Nanobody swaps against a RelE/ParE family toxin

The nanobody covers a surface of a type II toxin-antitoxin RelE/ParE family toxin where two helices lie beside an exposed strand, with hydrophobic side chains in the middle and charges around the rim. All structures and binding effects here are computed, not measured.

Target sequence: MAGSGDPQEGFAAGFTPAGPQKVKRTGLRLSEAAAADIVEQADRYKEQSGPPLAKRWEKAVTSALLRVLENPRAGTICTFRRAELSGVRRVPVAGFRKHLIFYQFRGAEILVLRVLHGARDLESLR

Starting nanobody: EVQLLESGGGLVQAGDSLRLSCAASGRLFTLYNMGWFRQAPGKEREFVAAISNLRGDTYYADSVKGRFTISRDNAKNTVYLQMNSLKPEDTAIYYCAASYNPRPSDYGRPGGYTYWGQGTQVTVSS

The two are predicted to dock like this:
């Protein structure tokens, strides 16, 4: 856990690298909750119908996330009572259309908040 | 919950090439951002390269840009580091790292990564 806070810019001992290149394009991050949502649903499909369905689910979610990354403003804007959920958008997972990906898009970043069956429980997001 | 296993290290001469592999176990490999870091004796762990989830955008430390290439094979759950024109200064233990979650500004920082491999030694002699 090297105390690298600023070694990239001011690391001593004869010029170290400044760090990574700037981000060139919109990035997509998953919250831990969203990742867990995806895995837990894969497990439920595996129990229900076996590994092929679970694999189709995982591929479908990945494809939906790629589409969000390519067109972040295409998702439907959600209206929730909690102010911290302002600007959340949703898209369905093709082939699993009752499942919705909820995300925020700000500047060059997409943060995937949850992957839920319908909109219920979204207001419990952190 | 992802396990990472590096391989491909060894002893080579200056000017040689070497390819490291990092095999990931676990689910949703396509959704992980992946990075390579290295640590020489007596020094802090430093960023080498990163590759984003989904689109596979790449990022490099200035010290390796043009010589090293990061790539990923999502079908094999593997990330690679092709290291060309090796120098004695490249001698280090090389670590593979993964996270769903690094902000773009954190790709170059160890704290942006949740999962780490055990490392593989690369030694470059004159």

Numbering runs sequentially along each chain, not by an antibody scheme. Initially, the binder's CDR1 lies across the helices, CDR2 meets a leucine cluster and the strand's beginning, and CDR3 follows the strand. This design is the first running best, and each trial is built on and compared with the running best.

Trial 1 makes the CDR2 swaps L54R and Y59T, and predicted affinity falls sharply. Binder L54 normally nestles among target L28, L65, L66 and L69, while Y59 has no lasting contact. The variant cannot be placed reliably, plausibly because a charge is costly among those leucines.

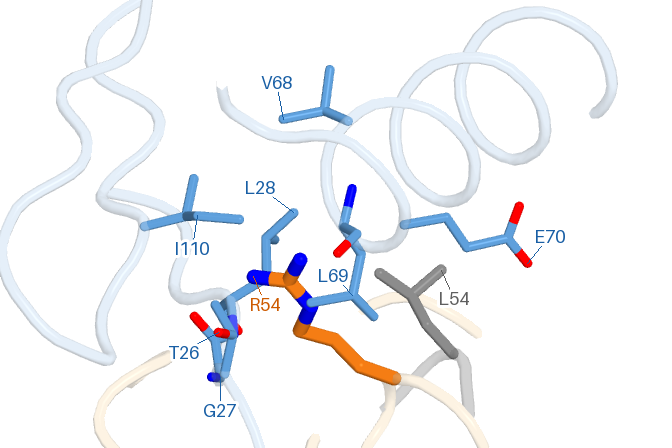
L54R overlaid on the earlier pose, old side chain gray and new orange, with target residues including L28 and L69 in blue. Each close-up shows one of several predicted models, with close polar atoms joined by dashes; the discussion ignores those that don't recur across predictions.

Trial 2, L28V in CDR1 with Y100F in CDR3, gives a poorer predicted binder. Valine keeps target E58 but no longer reaches I38 and V39. Phenylalanine preserves tyrosine's packing and backbone hydrogen bond to target L30, so the shorter valine seems the likelier cause.

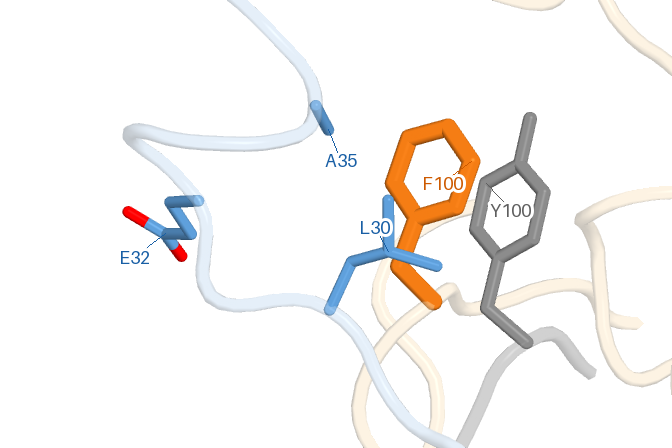
Y100F beside target L30, E32 and A35.

In trial 3, the CDR1 pair R27H and L28F is predicted to be deleterious. Histidine only grazes target D43 and E58, where arginine forms salt bridges. Phenylalanine adds packing against target A42 and a backbone hydrogen bond to E58, apparently without compensating.

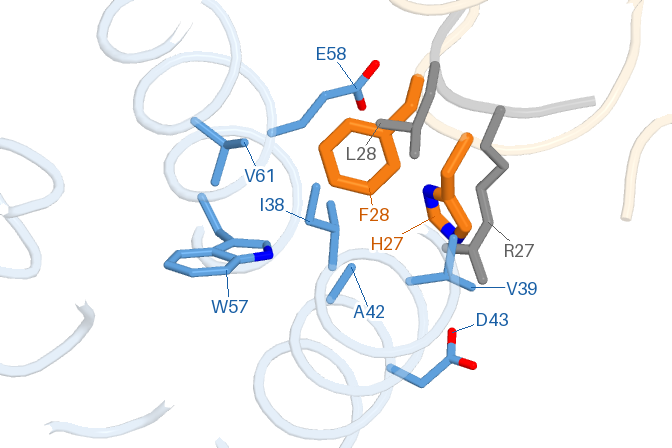
R27H and L28F near target V39, A42, D43 and E58.

Trial 4 combines R27D and L54I, and binding becomes far less likely, by the model. No dependable pose emerges. Aspartate would face the acids that arginine pairs with, and isoleucine may fit the leucine cluster differently, but their effects cannot be separated.

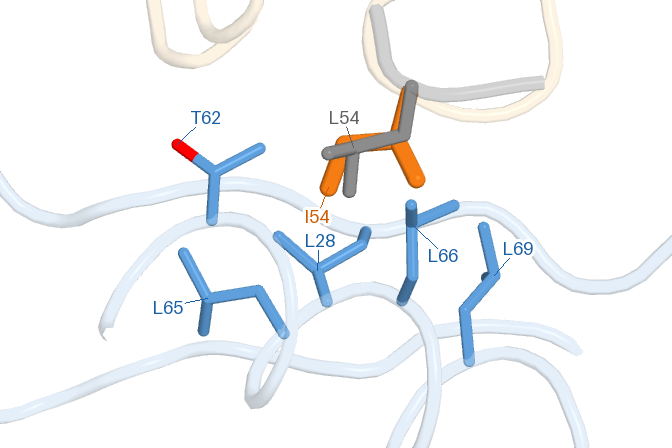
L54I overlaid on the earlier pose, near target L28, L65, L66 and L69.

With L54S and R55P, trial 5 yields a much poorer predicted binder, whose placement is uncertain. In the running best, CDR2's R55 rests against target R25 and L69 and hydrogen-bonds to the T26 backbone. Proline cannot donate that bond, and serine offers the leucines little hydrophobic surface.

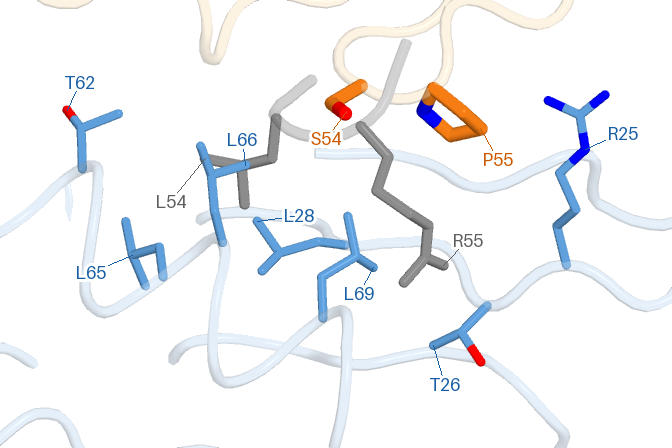
L54S and R55P beside target R25, T26, L28 and L69.

Trial 6, Y59T with P104K, is predicted to be neutral. Lysine in CDR3 leans on target E109 as proline does, and binder position 59 stays unengaged. Tolerance of Y59T here points toward L54R as the problem in trial 1.

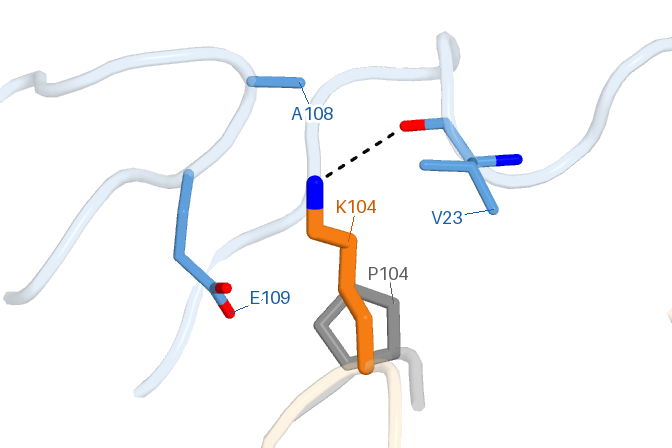
P104K near target V23, A108 and E109, with the old binder overlaid on the new pose.

Trial 7 introduces R27K and D57E, and predicted affinity falls. Lysine retains target V39 and the D43 salt bridge but misses E58, which binder L28 also leaves. In CDR2, glutamate turns a glancing contact with target R25 into a salt bridge. That seemingly cannot replace the reach of arginine's broad guanidinium group.

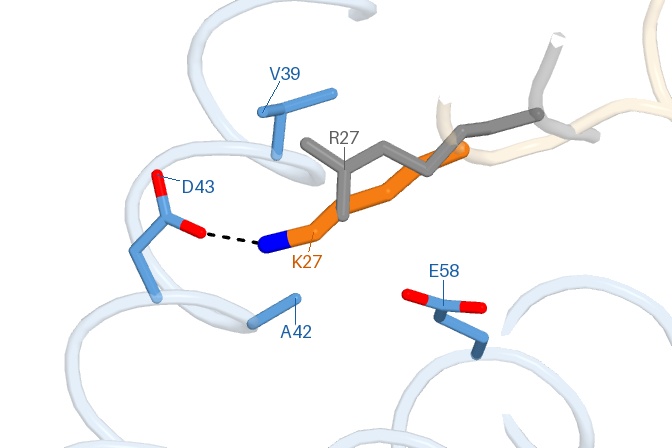
R27K beside target V39, D43 and E58.

In trial 8, the CDR3 swaps N101D and R109G leave predicted affinity about unchanged. Asparagine's hydrogen bonds to target R29 give way to faint contact, while binder L28 picks up target A35. Neither residue at binder position 109 steadily touches the toxin.

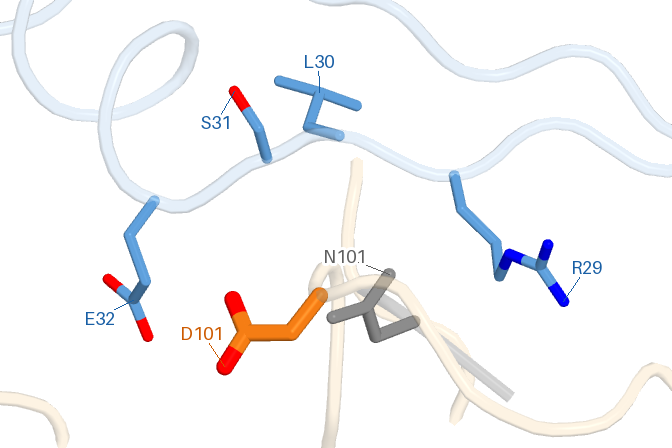
N101D beside target R29, L30 and S31.

Trial 9 pairs R27F with T114I and is predicted to be strongly deleterious. The nanobody adopts a different pose, with phenylalanine holding none of arginine's contacts. CDR3 position 114 is unengaged before and after, so the missing salt bridges are the likelier explanation.

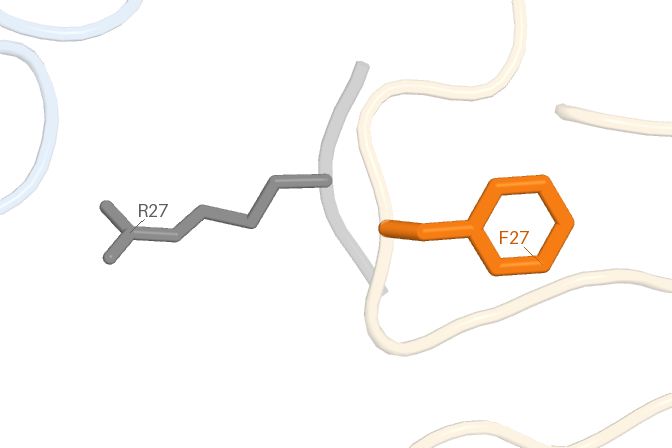
R27F with the old binder overlaid on the new pose and no target residue near enough to draw.

R55V and R109S make trial 10 a poorer predicted binder. Valine loses the hydrogen bond to target T26 and only skims L66 and L69, while serine brushes target E9 and F11. The shifted pose also brings binder R27 near target K46, a possible repulsion.

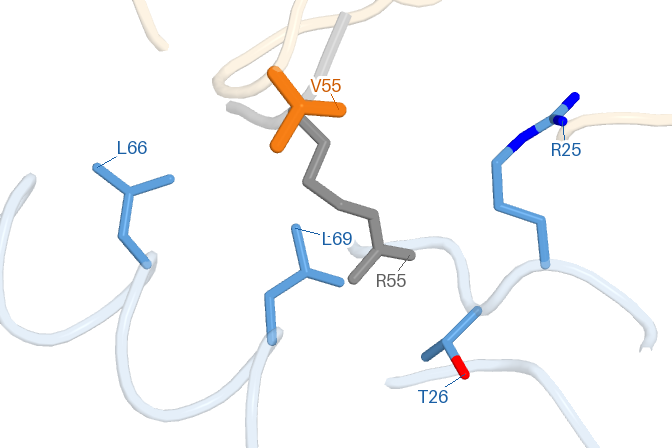
R55V near target R25, T26, L66 and L69.

Trial 11 tries R55I and T58H in CDR2, and predicted affinity falls. Isoleucine keeps target R25 but loses T26 and L69, and binder position 58 remains unengaged. Binder L54 slips off target L65, and binder R27 again approaches K46. Arginine's contacts at 55 appear worth its proximity to the positive R25.

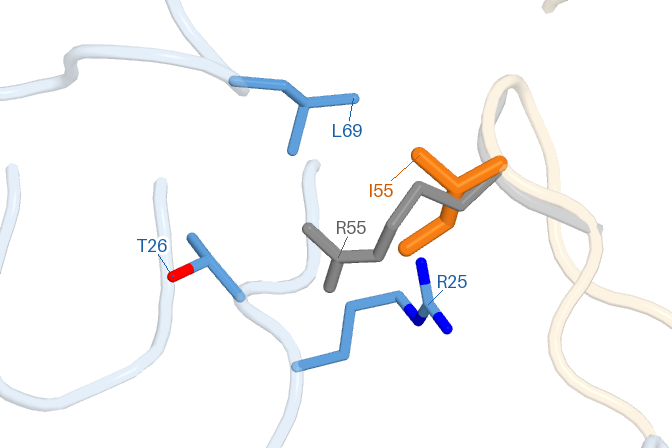
R55I near target R25, T26 and L69, with the old binder overlaid on the new pose.

Trial 12, R27Y with Y59S, is less likely to bind, by the model. Tyrosine lies against target V39, A42 and E58 and hydrogen-bonds to D43, probably a weak substitute for charge pairing. Binder L28 trades target E58 for A35, and serine finds no stable partner.

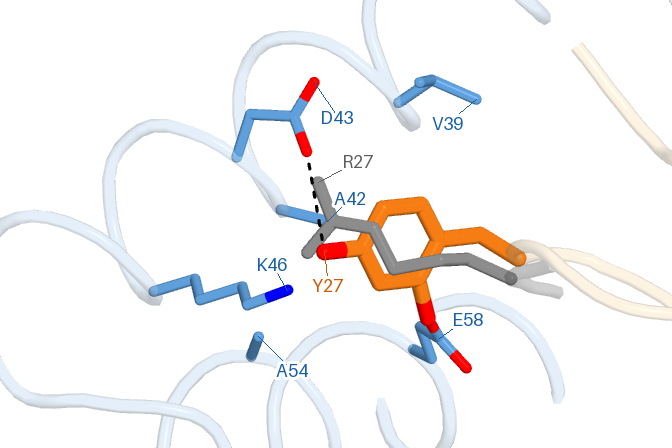
R27Y beside target V39, A42, D43 and E58.

With L54P and R55G in trial 13, predicted affinity falls steeply. No pose is trustworthy enough to read contacts from. The swaps remove side chains that engage the leucine cluster and target T26, and may also reshape CDR2.

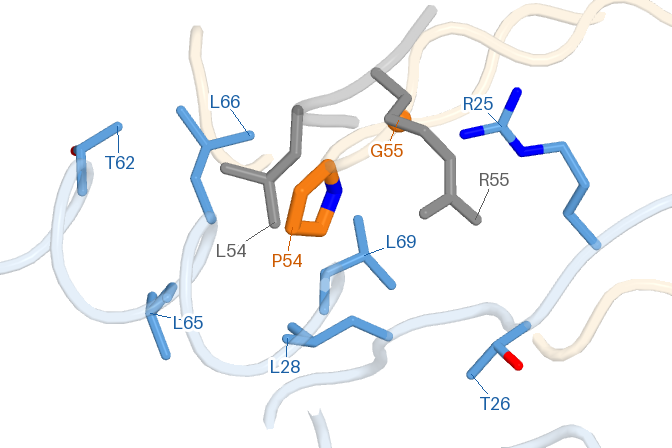
L54P and R55G overlaid on the earlier pose, near target T26, L28 and L69.

Trial 14 makes N53G and Y59F in CDR2, a pair predicted to be deleterious. Glycine gives up asparagine's hydrogen bond to the target L28 backbone, while binder position 59 still lacks steady contact. The lost bond, or a looser loop, could account for this.

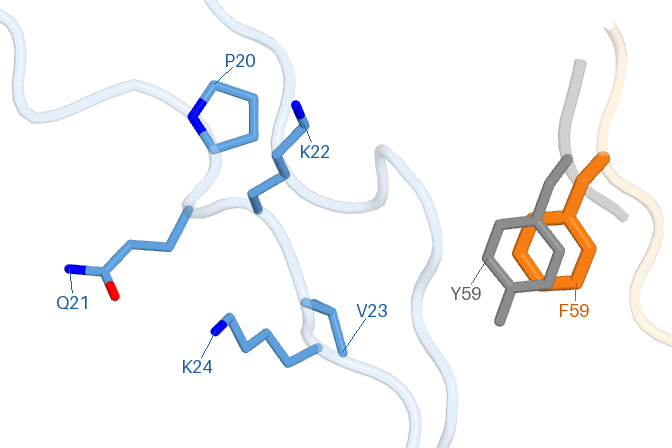
Y59F with target Q21, K22, V23 and K24.

Trial 15 combines N101D and P102I in CDR3, and predicted affinity rises. Aspartate replaces hydrogen bonding to target R29 with a salt bridge and rests against L30. Isoleucine, like proline, hardly meets R29. Since N101D forms no such bridge in trial 8, its new neighbour may help position it, though neither swap is isolated. Both enter the running best.

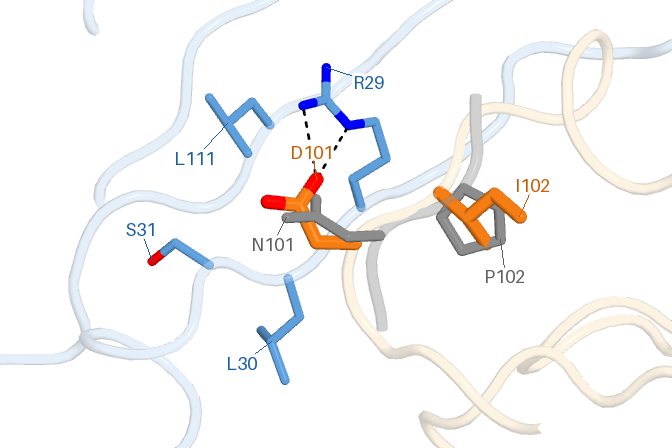
N101D and P102I near target R29, L30 and L111, with the old binder overlaid on the new pose.

Trial 16, L54F with D101Y, produces a far poorer predicted binder. Phenylalanine still contacts the leucine cluster, but tyrosine meets target R29 without a salt bridge. Binder N53 and Y100 lose their hydrogen bonds to the strand, and R27 leaves target V39, suggesting that the added bulk displaces the loops.

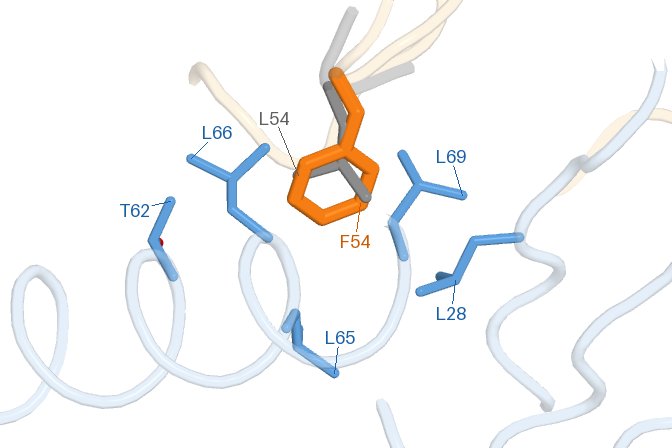
L54F among target L28, L65, L66 and L69.

In trial 17, T30P in CDR1 and Y100L in CDR3 are together predicted to be beneficial. Proline, like threonine, just grazes target T62. Leucine keeps the packing and backbone bond with target L30 but releases A35. As the pose shifts, binder L28 takes up A35 and P104 reaches target G27. The gain may lie in this resettling, since the swapped residues' own contacts do not explain it. Both swaps join the running best.

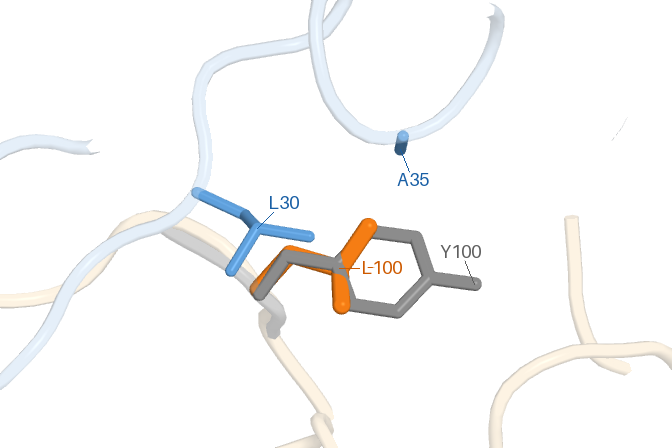
Y100L near target L30 and A35, with the old binder overlaid on the new pose.

Trial 18 brings L54T and D101Y, leaving the nanobody much less likely to bind, by the model. Its position is unresolved. Threonine presumably covers the target leucines poorly, and tyrosine removes the charge that pairs with target R29.

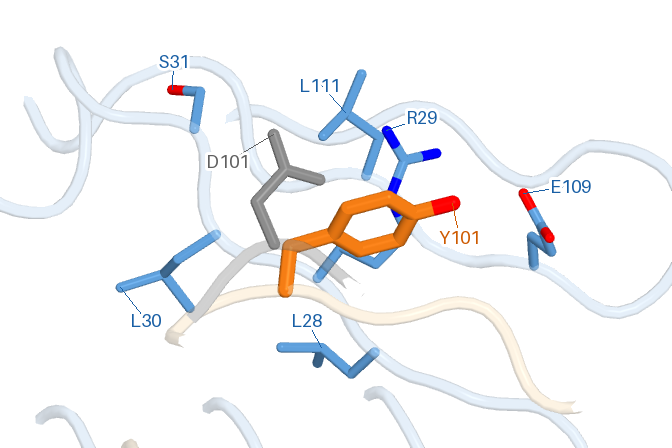
D101Y overlaid on the earlier pose, near target R29, L30, E109 and L111.

The overall best comes from trial 17 and carries T30P, Y100L, N101D and P102I. It is a far better predicted binder than the starting design, with a confidently modelled interface.

Final nanobody: EVQLLESGGGLVQAGDSLRLSCAASGRLFPLYNMGWFRQAPGKEREFVAAISNLRGDTYYADSVKGRFTISRDNAKNTVYLQMNSLKPEDTAIYYCAASLDIRPSDYGRPGGYTYWGQGTQVTVSS

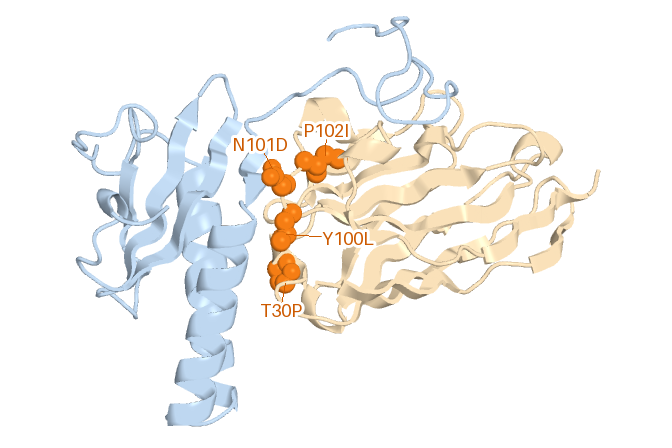
The final complex, target pale blue and binder pale orange, with side chains that differ from the start as orange spheres.

The predictions favor a hydrophobic centre, hydrogen bonds along the exposed strand and complementary charges at the rim. In CDR1, they favor arginine at 27 to bridge target D43 and E58, and leucine at 28 to cover A35, I38 and V39. Binder L31, never varied, lies against target L30, T62 and L65. In CDR2, they favor leucine at 54 for the leucine cluster, flanked by N53 and R55 bonding to the target backbone, with D57 pairing with target R25. In CDR3, the preferred combination has L100 holding the backbone bond to target L30 and D101, beside I102, pairing with target R29, while binder R103 bridges to target E109.

The predictions argue against replacing binder R27, even with lysine, shortening L28, or stripping the hydrogen-bonding side chains from 53 and 55. Every variant that replaces L54, whether with a charged, polar, branched, cyclic or aromatic residue, is a much poorer predicted binder, including those with tyrosine at 101. Because all swaps come in pairs, these preferences for individual positions remain inferences.